Engineer: The target is a bacterial MoaD/ThiS family protein: MKVLLNHPVRELDIPGPKRVKDLLQELALLPESVLVVRGDDLVTEDDTLRDNDRVEIRPVMSGGQGKSGRLGGRRVGRV

The starting antibody Fv, numbered sequentially along each chain, is: VH: QVQLVQSGAEVKKPGSSVKVSCKASGGIDDIVYVHWVRQAPGQGLEWIGRIFLLTMVINYNQKFKGRATITADKSTSTAYMELSSLRSEDTAVYYCARMIYGRKNLLEYWGQGTLVTVSS VL: QIQLTQSPSSLSASVGDRVTITCSASSSVLSFYWYQQKPGKAPKAWIYYPSNLASGVPSRFSGSGSGTDYTLTISSLQPEDFATYYCQQAGSAPDTFGGGTKVEIK

Structure prediction before any mutation:
């Protein structure tokens, strides 16, 4: 599967099938720190990624308005 | 052609440690995972763990967590597995196995095996 | 941890026989594999998810299955097929192997 990372932008070719949580664990990413998109769909830790999927992993930003912006403290300020 | 060459056989006393090496003759650049598997005499295959070479993240079989240490050195194309606090039950042939980048998620290449004998 | 139960643990068969080996998982697996091992040798990759033959594996071998239940079939057993066969699941760690099925000459 093709995995697009941001910051820095890079593309990895990682074997599937794989659960989202297992991919994040192997990439040393915390589930709460990222959003995972399979094609056009936001997916969760327990979803399965297939070998032909295109996957994007984005950092969690301020959660109120979309996939960009500054954290308003809802996740960072409360932990 | 890709070959995995493991370190030689070892005889160890109970309570000691062993470190087995696994060198890739064709380089390590297209290797995604290195797995460690053992086989006690007359018995089946037992998975010890694996290292993901892109991030060096390791997954262990819970049975060996705390005793097994898996590492890799990309500059020498060598993976290692160290097992501490050895017991007679750890007598086995230890294999390294790998998956090649761009291939199926399959352990296609195996080292020749390293016999570790634990005896008092 | 997913347990794999192979059946039978051993069997005796004659050249030309049809042989079927089963492997059952305690829960659904993501990836499933078969290995062949001969005495004194490292295992060889044989069949990968779920029915693809590894390079150099004869077409008399086939694999099938999904979810929790998988089979390896040899349509007409040959002398070089006498070996021990192991199933493996891969996905969430730890990876696990079945206990093996030893195929012996009758």
């Amino acid at each position: 599967m093709k995995v697009l990372l941001n910051h820095p932008v890079r593309e990895l070719d990682i074997p599937g099938p794989k659960r989202v949580k297992d991919l994040l664990q192997e990439l040393a990413l915390l589930p709460e720190s990222v959003l995972v998109v399979r094609g056009d769909d936001l997916v969760t830790e327990d979803d399965t990624l297939r070998d032909n999927d295109r996957v994007e992993i984005r950092p969690v930003m301020s959660g109120g308005q979309g996939k960009s912006g500054r954290l308003g403290g809802r996740r960072v300020g409360r932990v | 052609q890709v070959q995995l060459v493991q370190s030689g056989a070892e005889v160890k006393k109970p309570g000691s440690s062993v470190k087995v090496s696994c060198k890739a003759s064709g380089g390590i650049d297209d290797i995604v995972y290195v797995h460690w598997v053992r086989q006690a005499p007359g018995q089946g295959l037992e998975w010890i763990g694996r290292i993901f070479l892109l991030t060096m993240v390791i997954n262990y079989n819970q049975k060996f967590k705390g005793r097994a240490t898996i590492t890799a050195d990309k500059s020498t194309s060598t993976a290692y597995m160290e097992l501490s606090s050895l017991r007679s039950e750890d007598t086995a042939v230890y294999y390294c196995a790998r998956m090649i980048y761009g291939r199926k998620n399959l352990l296609e290449y195996w080292g020749q095996g390293t016999l570790v004998t634990v005896s008092s | 941890q997913i347990q794999l139960t192979q059946s039978p643990s051993s069997l005796s068969a004659s050249v030309g026989d049809r042989v079927t080996i089963t492997c059952s998982a305690s829960s659904s697996v993501l990836s499933f594999y078969w290995y062949q091992q001969k005495p004194g040798k490292a295992p060889k990759a044989w069949i990968y998810y779920p029915s693809n033959l590894a390079s150099g594996v004869p077409s008399r071998f086939s694999g099938s299955g999904s979810g929790t239940d998988y089979t390896l079939t040899i349509s007409s057993l040959q002398p070089e097929d006498f070996a021990t066969y192991y199933c493996q699941q891969a996905g969430s760690a730890p990876d696990t192997f079945g206990g093996g099925t030893k195929v012996e000459i009758k």

Analyst: All structures and binding changes here are computed predictions, unconfirmed by measurement.

Engineer: What is the predicted impact of VH V57W on binding strength?

Analyst: Predicted binding falls sharply, so the starting design remains the running best. VH Val57, in CDR-H2, rests against target Gln25, Glu26 and Ala28. Tryptophan may be too bulky there, though the variant has no reliable pose to show it.

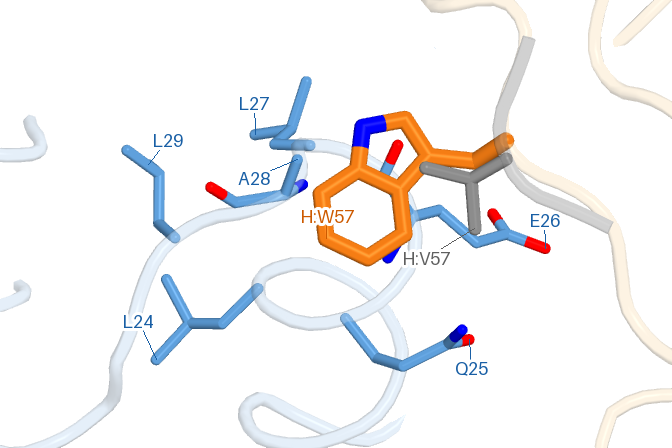
VH V57W is overlaid on the earlier pose near target Gln25, Glu26 and Ala28, with the old side chain gray, the new one orange and target residues blue. Dashes in these pictures mark polar contacts in a single prediction; the text goes by what most predictions agree on, which may be fewer bonds.

Engineer: Would the binder be expected to bind better or worse after VH F52L with VH Y101R?

Analyst: Far worse, by prediction. Beforehand, VH Phe52 in CDR-H2 lies against target Ile14 and Glu26, while VH Tyr101 in CDR-H3 grazes target Asp13. The double mutant cannot be placed confidently, and this round cannot apportion the blame.

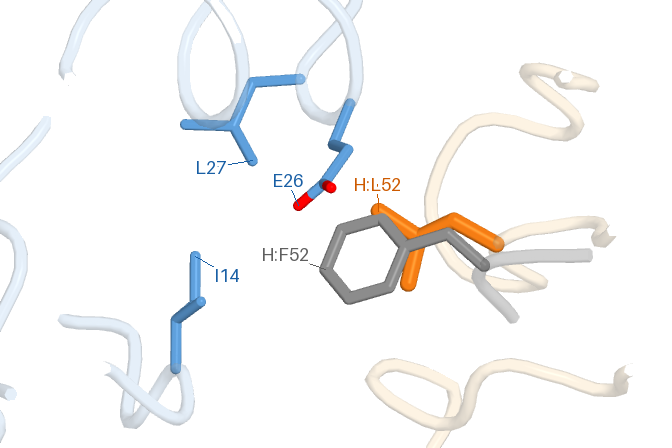
VH F52L is shown with target Ile14, Glu26 and Leu27.

Engineer: What would you expect VH Y101R alone to do to binding, if anything?

Analyst: Probably nothing; predicted binding is similar, so tyrosine stays. Arginine sits more closely against target Asp13, and VL Ser31 gains contact with target Pro17, without evident benefit. That points to VH F52L as the previous round's problem.

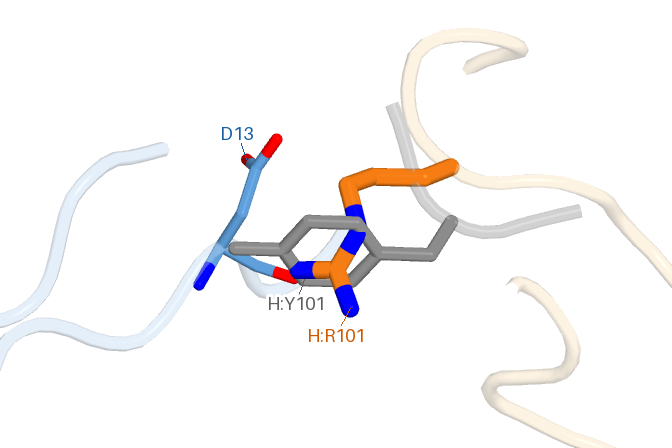
VH Y101R appears beside target Asp13, with the old binder overlaid on the new pose.

Engineer: True or false: the VL Y49E variant is predicted to bind less tightly than the running best.

Analyst: False; it is predicted to bind more tightly and becomes the running best. VL Tyr49, in CDR-L2, has no stable target contact, whereas glutamate brushes target Gly16 and Pro17. VH Ile31 also settles against target Asp13, so the benefit may be indirect.

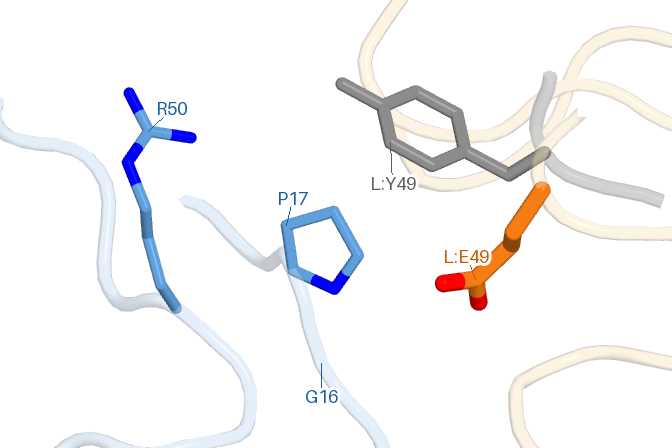
VL Y49E is shown with target Gly16, Pro17 and Arg50.

Engineer: If this binder carried VH N59D, would its modelled binding get stronger?

Analyst: No, it is predicted to weaken instead. VH Asn59, in CDR-H2, hydrogen-bonds to target Gln25. Aspartate only skims that residue, and VH Val57 loses its packing there too. The similarly sized aspartate lacks the amide's hydrogen-bond donor, which may explain the loss.

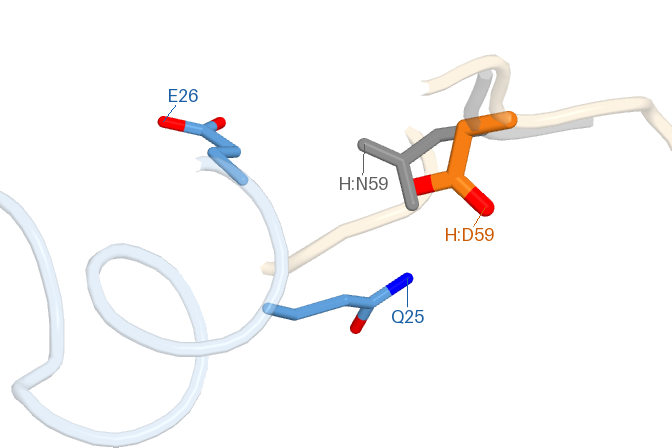
VH N59D is shown with target Gln25 and Glu26.

Engineer: If I drop the variant combining VH F52L and VH V57W from the panel, am I missing a better binder?

Analyst: No, predicted binding declines steeply. VH Phe52 and Val57 both lean on target Glu26, with the valine also reaching target Gln25. Replacing both leaves no dependable pose, and no sign that shrinking one compensates for enlarging the other.

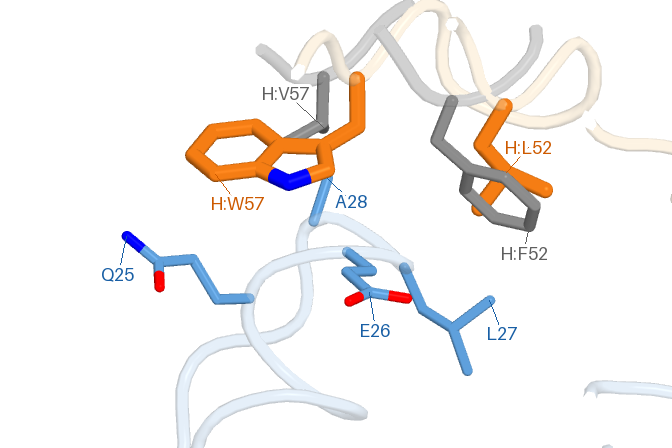
VH V57W and VH F52L are shown with target Gln25, Glu26, Leu27 and Ala28.

Engineer: How does VH F52L by itself affect predicted binding?

Analyst: Computed binding decreases greatly. VH Phe52 presses against target Glu26, while the leucine variant's placement is uncertain. Leucine is also hydrophobic, so the flat ring's shape probably matters.

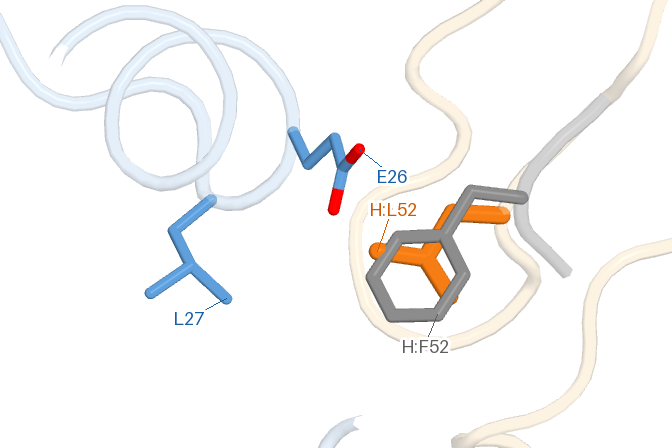
VH F52L appears beside target Glu26 and Leu27.

Engineer: Is binding predicted to be better or worse after VH I31K?

Analyst: Much worse, according to the prediction. VH Ile31, in CDR-H1, rests on target Asp13. Lysine could in principle pair with that acid, but no trustworthy pose emerges. A branched, nonpolar side chain may fit better than a flexible, charged one.

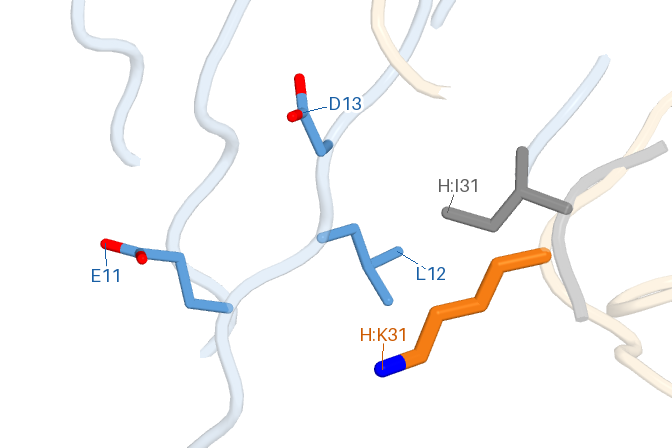
VH I31K is shown with target Glu11, Leu12 and Asp13.

Engineer: What change in binding, if any, would you expect from VH N59L?

Analyst: I would expect it to weaken. The hydrogen bond from VH Asn59 to target Gln25 gives way to a glancing touch. Both leucine and aspartate fall short, suggesting that this position needs a neutral, polar group.

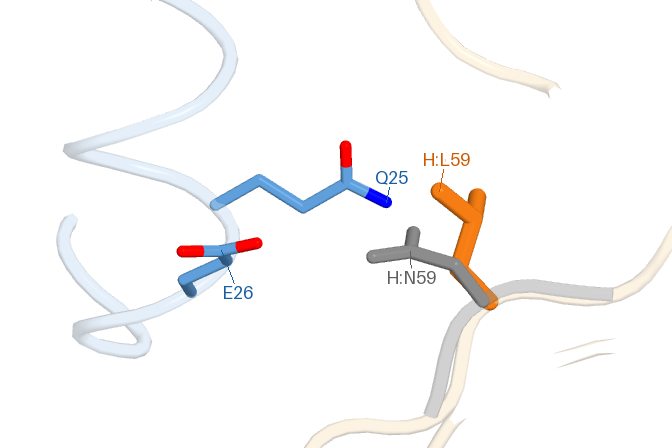
VH N59L is shown with target Gln25 and Glu26.

Engineer: True or false: with VH Y33I, modelled binding is less tight than for the running best.

Analyst: True, it is modelled as far less tight. VH Tyr33, in CDR-H1, lies against target Pro15 and Glu26 and hydrogen-bonds to target Lys18 and Glu26. The variant has no convincing pose, plausibly because isoleucine offers neither the ring nor the hydroxyl.

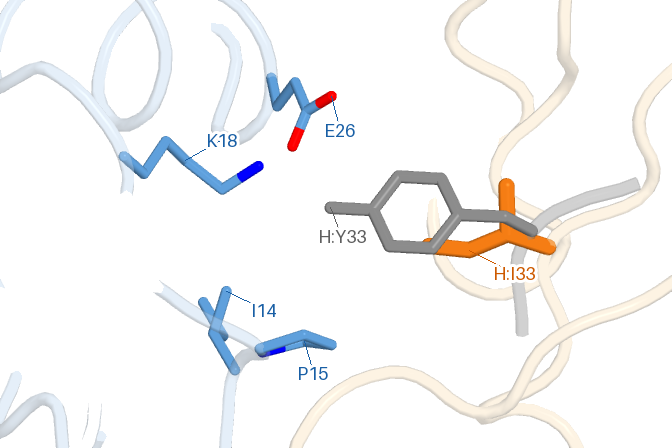
VH Y33I is overlaid on the earlier pose near target Ile14, Pro15, Lys18 and Glu26.

Engineer: Would predicted binding get stronger if the binder carried VH F52Y?

Analyst: No, it is predicted to weaken greatly. Tyrosine keeps the ring that meets target Glu26, yet the complex cannot be modelled confidently. Its added hydroxyl may be hard to accommodate near target Ile14 and Leu27.

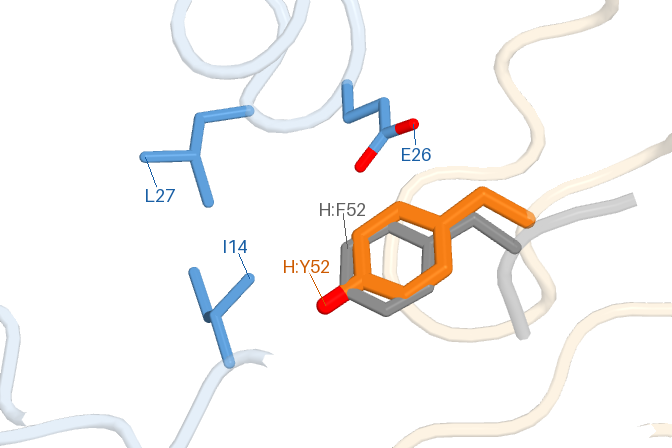
VH F52Y is shown with target Ile14, Glu26 and Leu27.

Engineer: Would leaving VH F52N off the panel mean missing a better binder?

Analyst: No, computed binding drops heavily. Small, polar asparagine replaces the ring against target Glu26, and its own contacts are uncertain. Taken with leucine and tyrosine, this suggests a need for phenylalanine's shape and nonpolar character together.

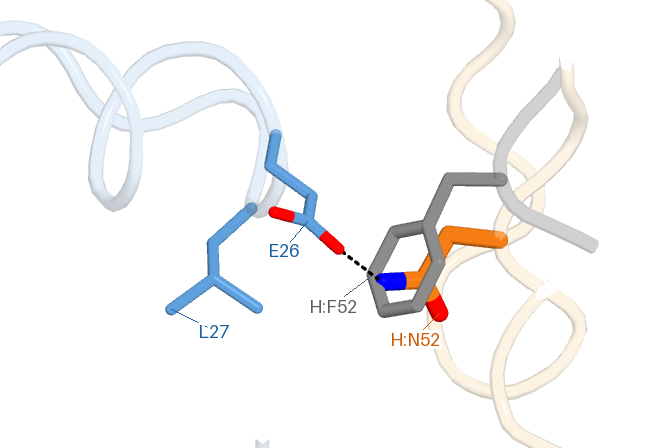
VH F52N is shown with target Glu26 and Leu27.

Engineer: What impact does VL P94T have on computed binding strength?

Analyst: Computed strength increases, and the mutation joins VL Y49E in the running best. Neither proline nor threonine at this CDR-L3 position keeps steady contact with the target, so contacts do not explain the gain. Removing proline's backbone constraint might let the loop settle differently.

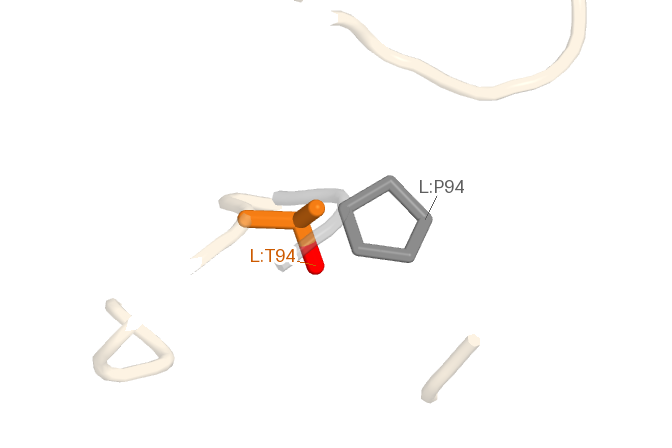
VL P94T is shown with no target residue close enough to draw.

Engineer: Should I expect better or worse binding after VL A93H?

Analyst: Far worse, the prediction says. VL Ala93, in CDR-L3, just reaches target Asp22, and the histidine variant gives no reliable arrangement. Even a lightly contacting position may have little room for a ring.

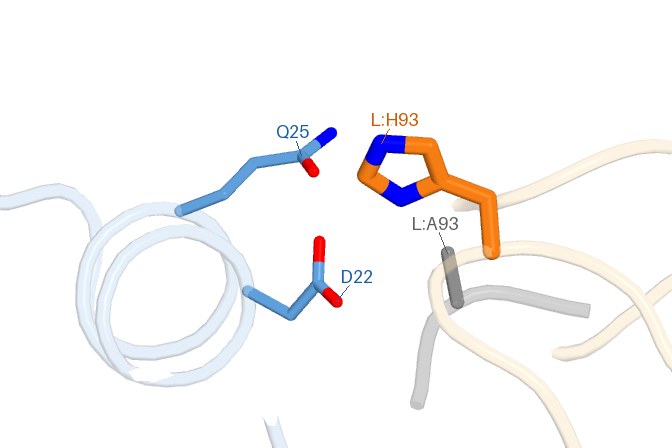
VL A93H is shown with target Asp22 and Gln25.

Engineer: What, if anything, would you expect VH N105S to do?

Analyst: Probably nothing; modelled binding is about equal, and asparagine stays. VH Asn105, in CDR-H3, grazes target Pro15, Gly16 and Pro17, while the shorter serine grazes only Pro15. Those faint contacts seem to contribute little.

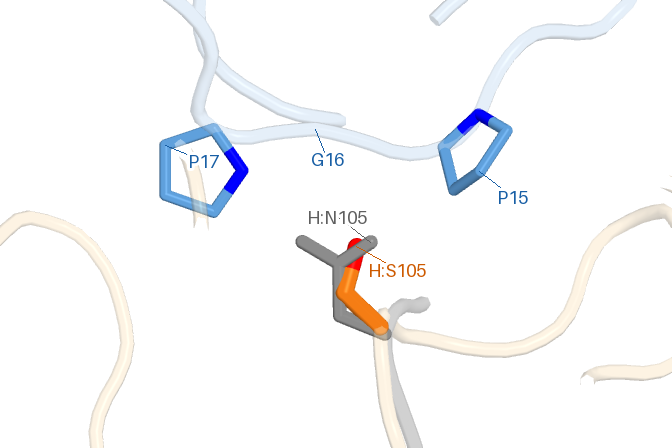
VH N105S is shown with target Pro15, Gly16 and Pro17.

Engineer: True or false: the VH Y33N variant is expected to bind less tightly than the running best.

Analyst: True, its predicted binding is far weaker. VH Tyr33 engages target Pro15, Lys18 and Glu26, while the asparagine variant cannot be positioned reliably. With isoleucine also falling short, neither polarity nor hydrophobicity alone seems to replace a ring tipped with a hydroxyl.

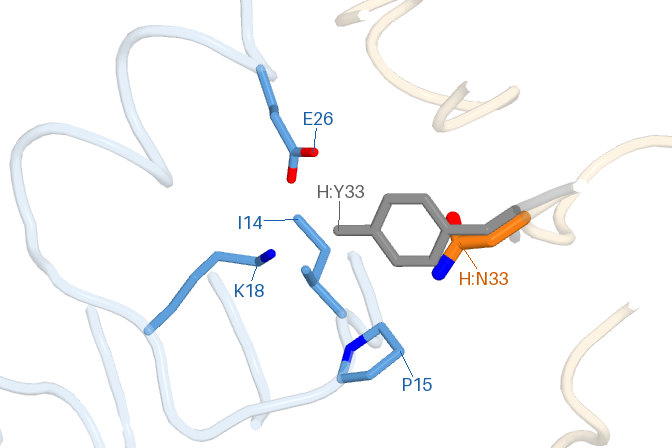
VH Y33N is overlaid on the earlier pose near target Ile14, Pro15, Lys18 and Glu26.

Engineer: If the binder carried VH L54F with VL E49Y, would its predicted binding get stronger?

Analyst: Yes, predicted binding strengthens, and both mutations carry forward. VH Leu54, in CDR-H2, rests on target Leu12, and the larger phenylalanine also covers target Ile14, a plausible match for this hydrophobic strand surface. VL Glu49 by now has no lasting contact, whereas the restored tyrosine hydrogen-bonds to the backbone of target Gly16 and lies against target Pro17.

In the starting design that tyrosine makes neither contact, so its value may depend on its surroundings. This round cannot credit either mutation alone.

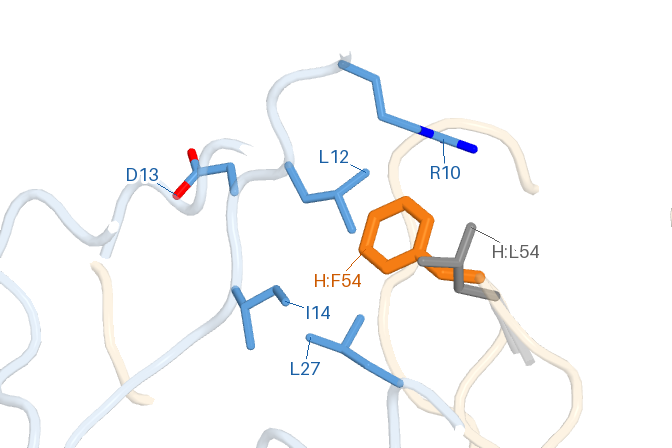
VH L54F is shown with target Arg10, Leu12, Asp13, Ile14 and Leu27.

Engineer: If I drop the variant combining VH G102H and VL L30E, am I missing a better binder?

Analyst: No, modelled binding declines sharply. VH Gly102, in CDR-H3, skims target Pro15, Gly16 and Asp51, while histidine only brushes target Asp13. VL Leu30, in CDR-L1, rests on target Lys18; glutamate forms no salt bridge there and merely grazes target Pro17.

Elsewhere, VH Ile31 gains contact with target Leu12, and VH Phe54 with target Leu5 and Leu27. But VH Val32 leaves target Pro15, VH Phe52 leaves target Leu27, and VH Tyr33 loses its hydrogen bond to target Lys18. The binder appears to shift, and neither mutation can be singled out as the cause.

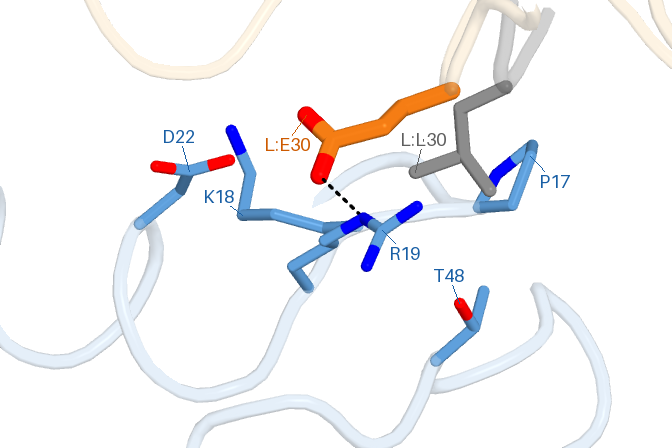
VL L30E is shown with target Pro17, Lys18, Arg19, Asp22 and Thr48.

Engineer: Which design ranks best overall?

Analyst: The one carrying VH L54F and VL P94T, with VL Tyr49 restored. It is predicted to bind far better than the start, and its modelled interface is moderately confident. Its sequence is: VH: QVQLVQSGAEVKKPGSSVKVSCKASGGIDDIVYVHWVRQAPGQGLEWIGRIFLFTMVINYNQKFKGRATITADKSTSTAYMELSSLRSEDTAVYYCARMIYGRKNLLEYWGQGTLVTVSS VL: QIQLTQSPSSLSASVGDRVTITCSASSSVLSFYWYQQKPGKAPKAWIYYPSNLASGVPSRFSGSGSGTDYTLTISSLQPEDFATYYCQQAGSATDTFGGGTKVEIK

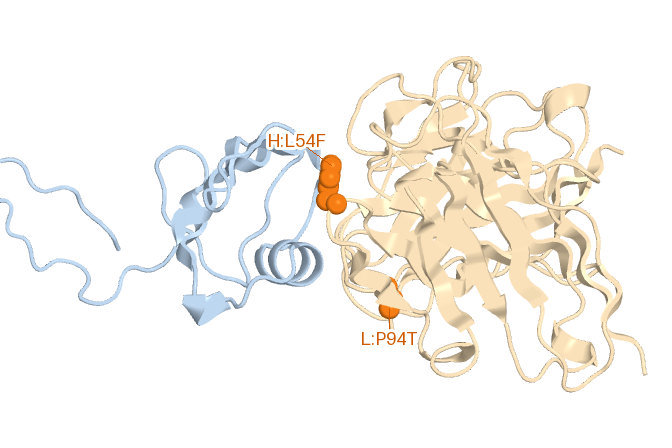
The whole final complex is shown with the target pale blue, the binder pale orange and the side chains that differ from the start as orange spheres.

Engineer: What does this target want from a binder?

Analyst: The predictions favor an aromatic core around target Glu26, which also forms a salt bridge with VH Arg50. That means tyrosine at VH 33 to hydrogen-bond with target Lys18 and Glu26, and phenylalanine at VH 52 against target Ile14, Glu26 and Leu27. Beside them, they favor compact valine at VH 57 and a neutral amide at VH 59 for target Gln25. VH Phe54 over target Leu12 and Ile14 and VL Tyr49 at target Gly16 and Pro17 are favored as a pair, and VL Thr94 helps without steady contact.

They argue against replacing VH Tyr33 or Phe52, adding bulk at VH 57 or VL 93, placing lysine at VH 31 or aspartate or leucine at VH 59, and combining VH G102H with VL L30E.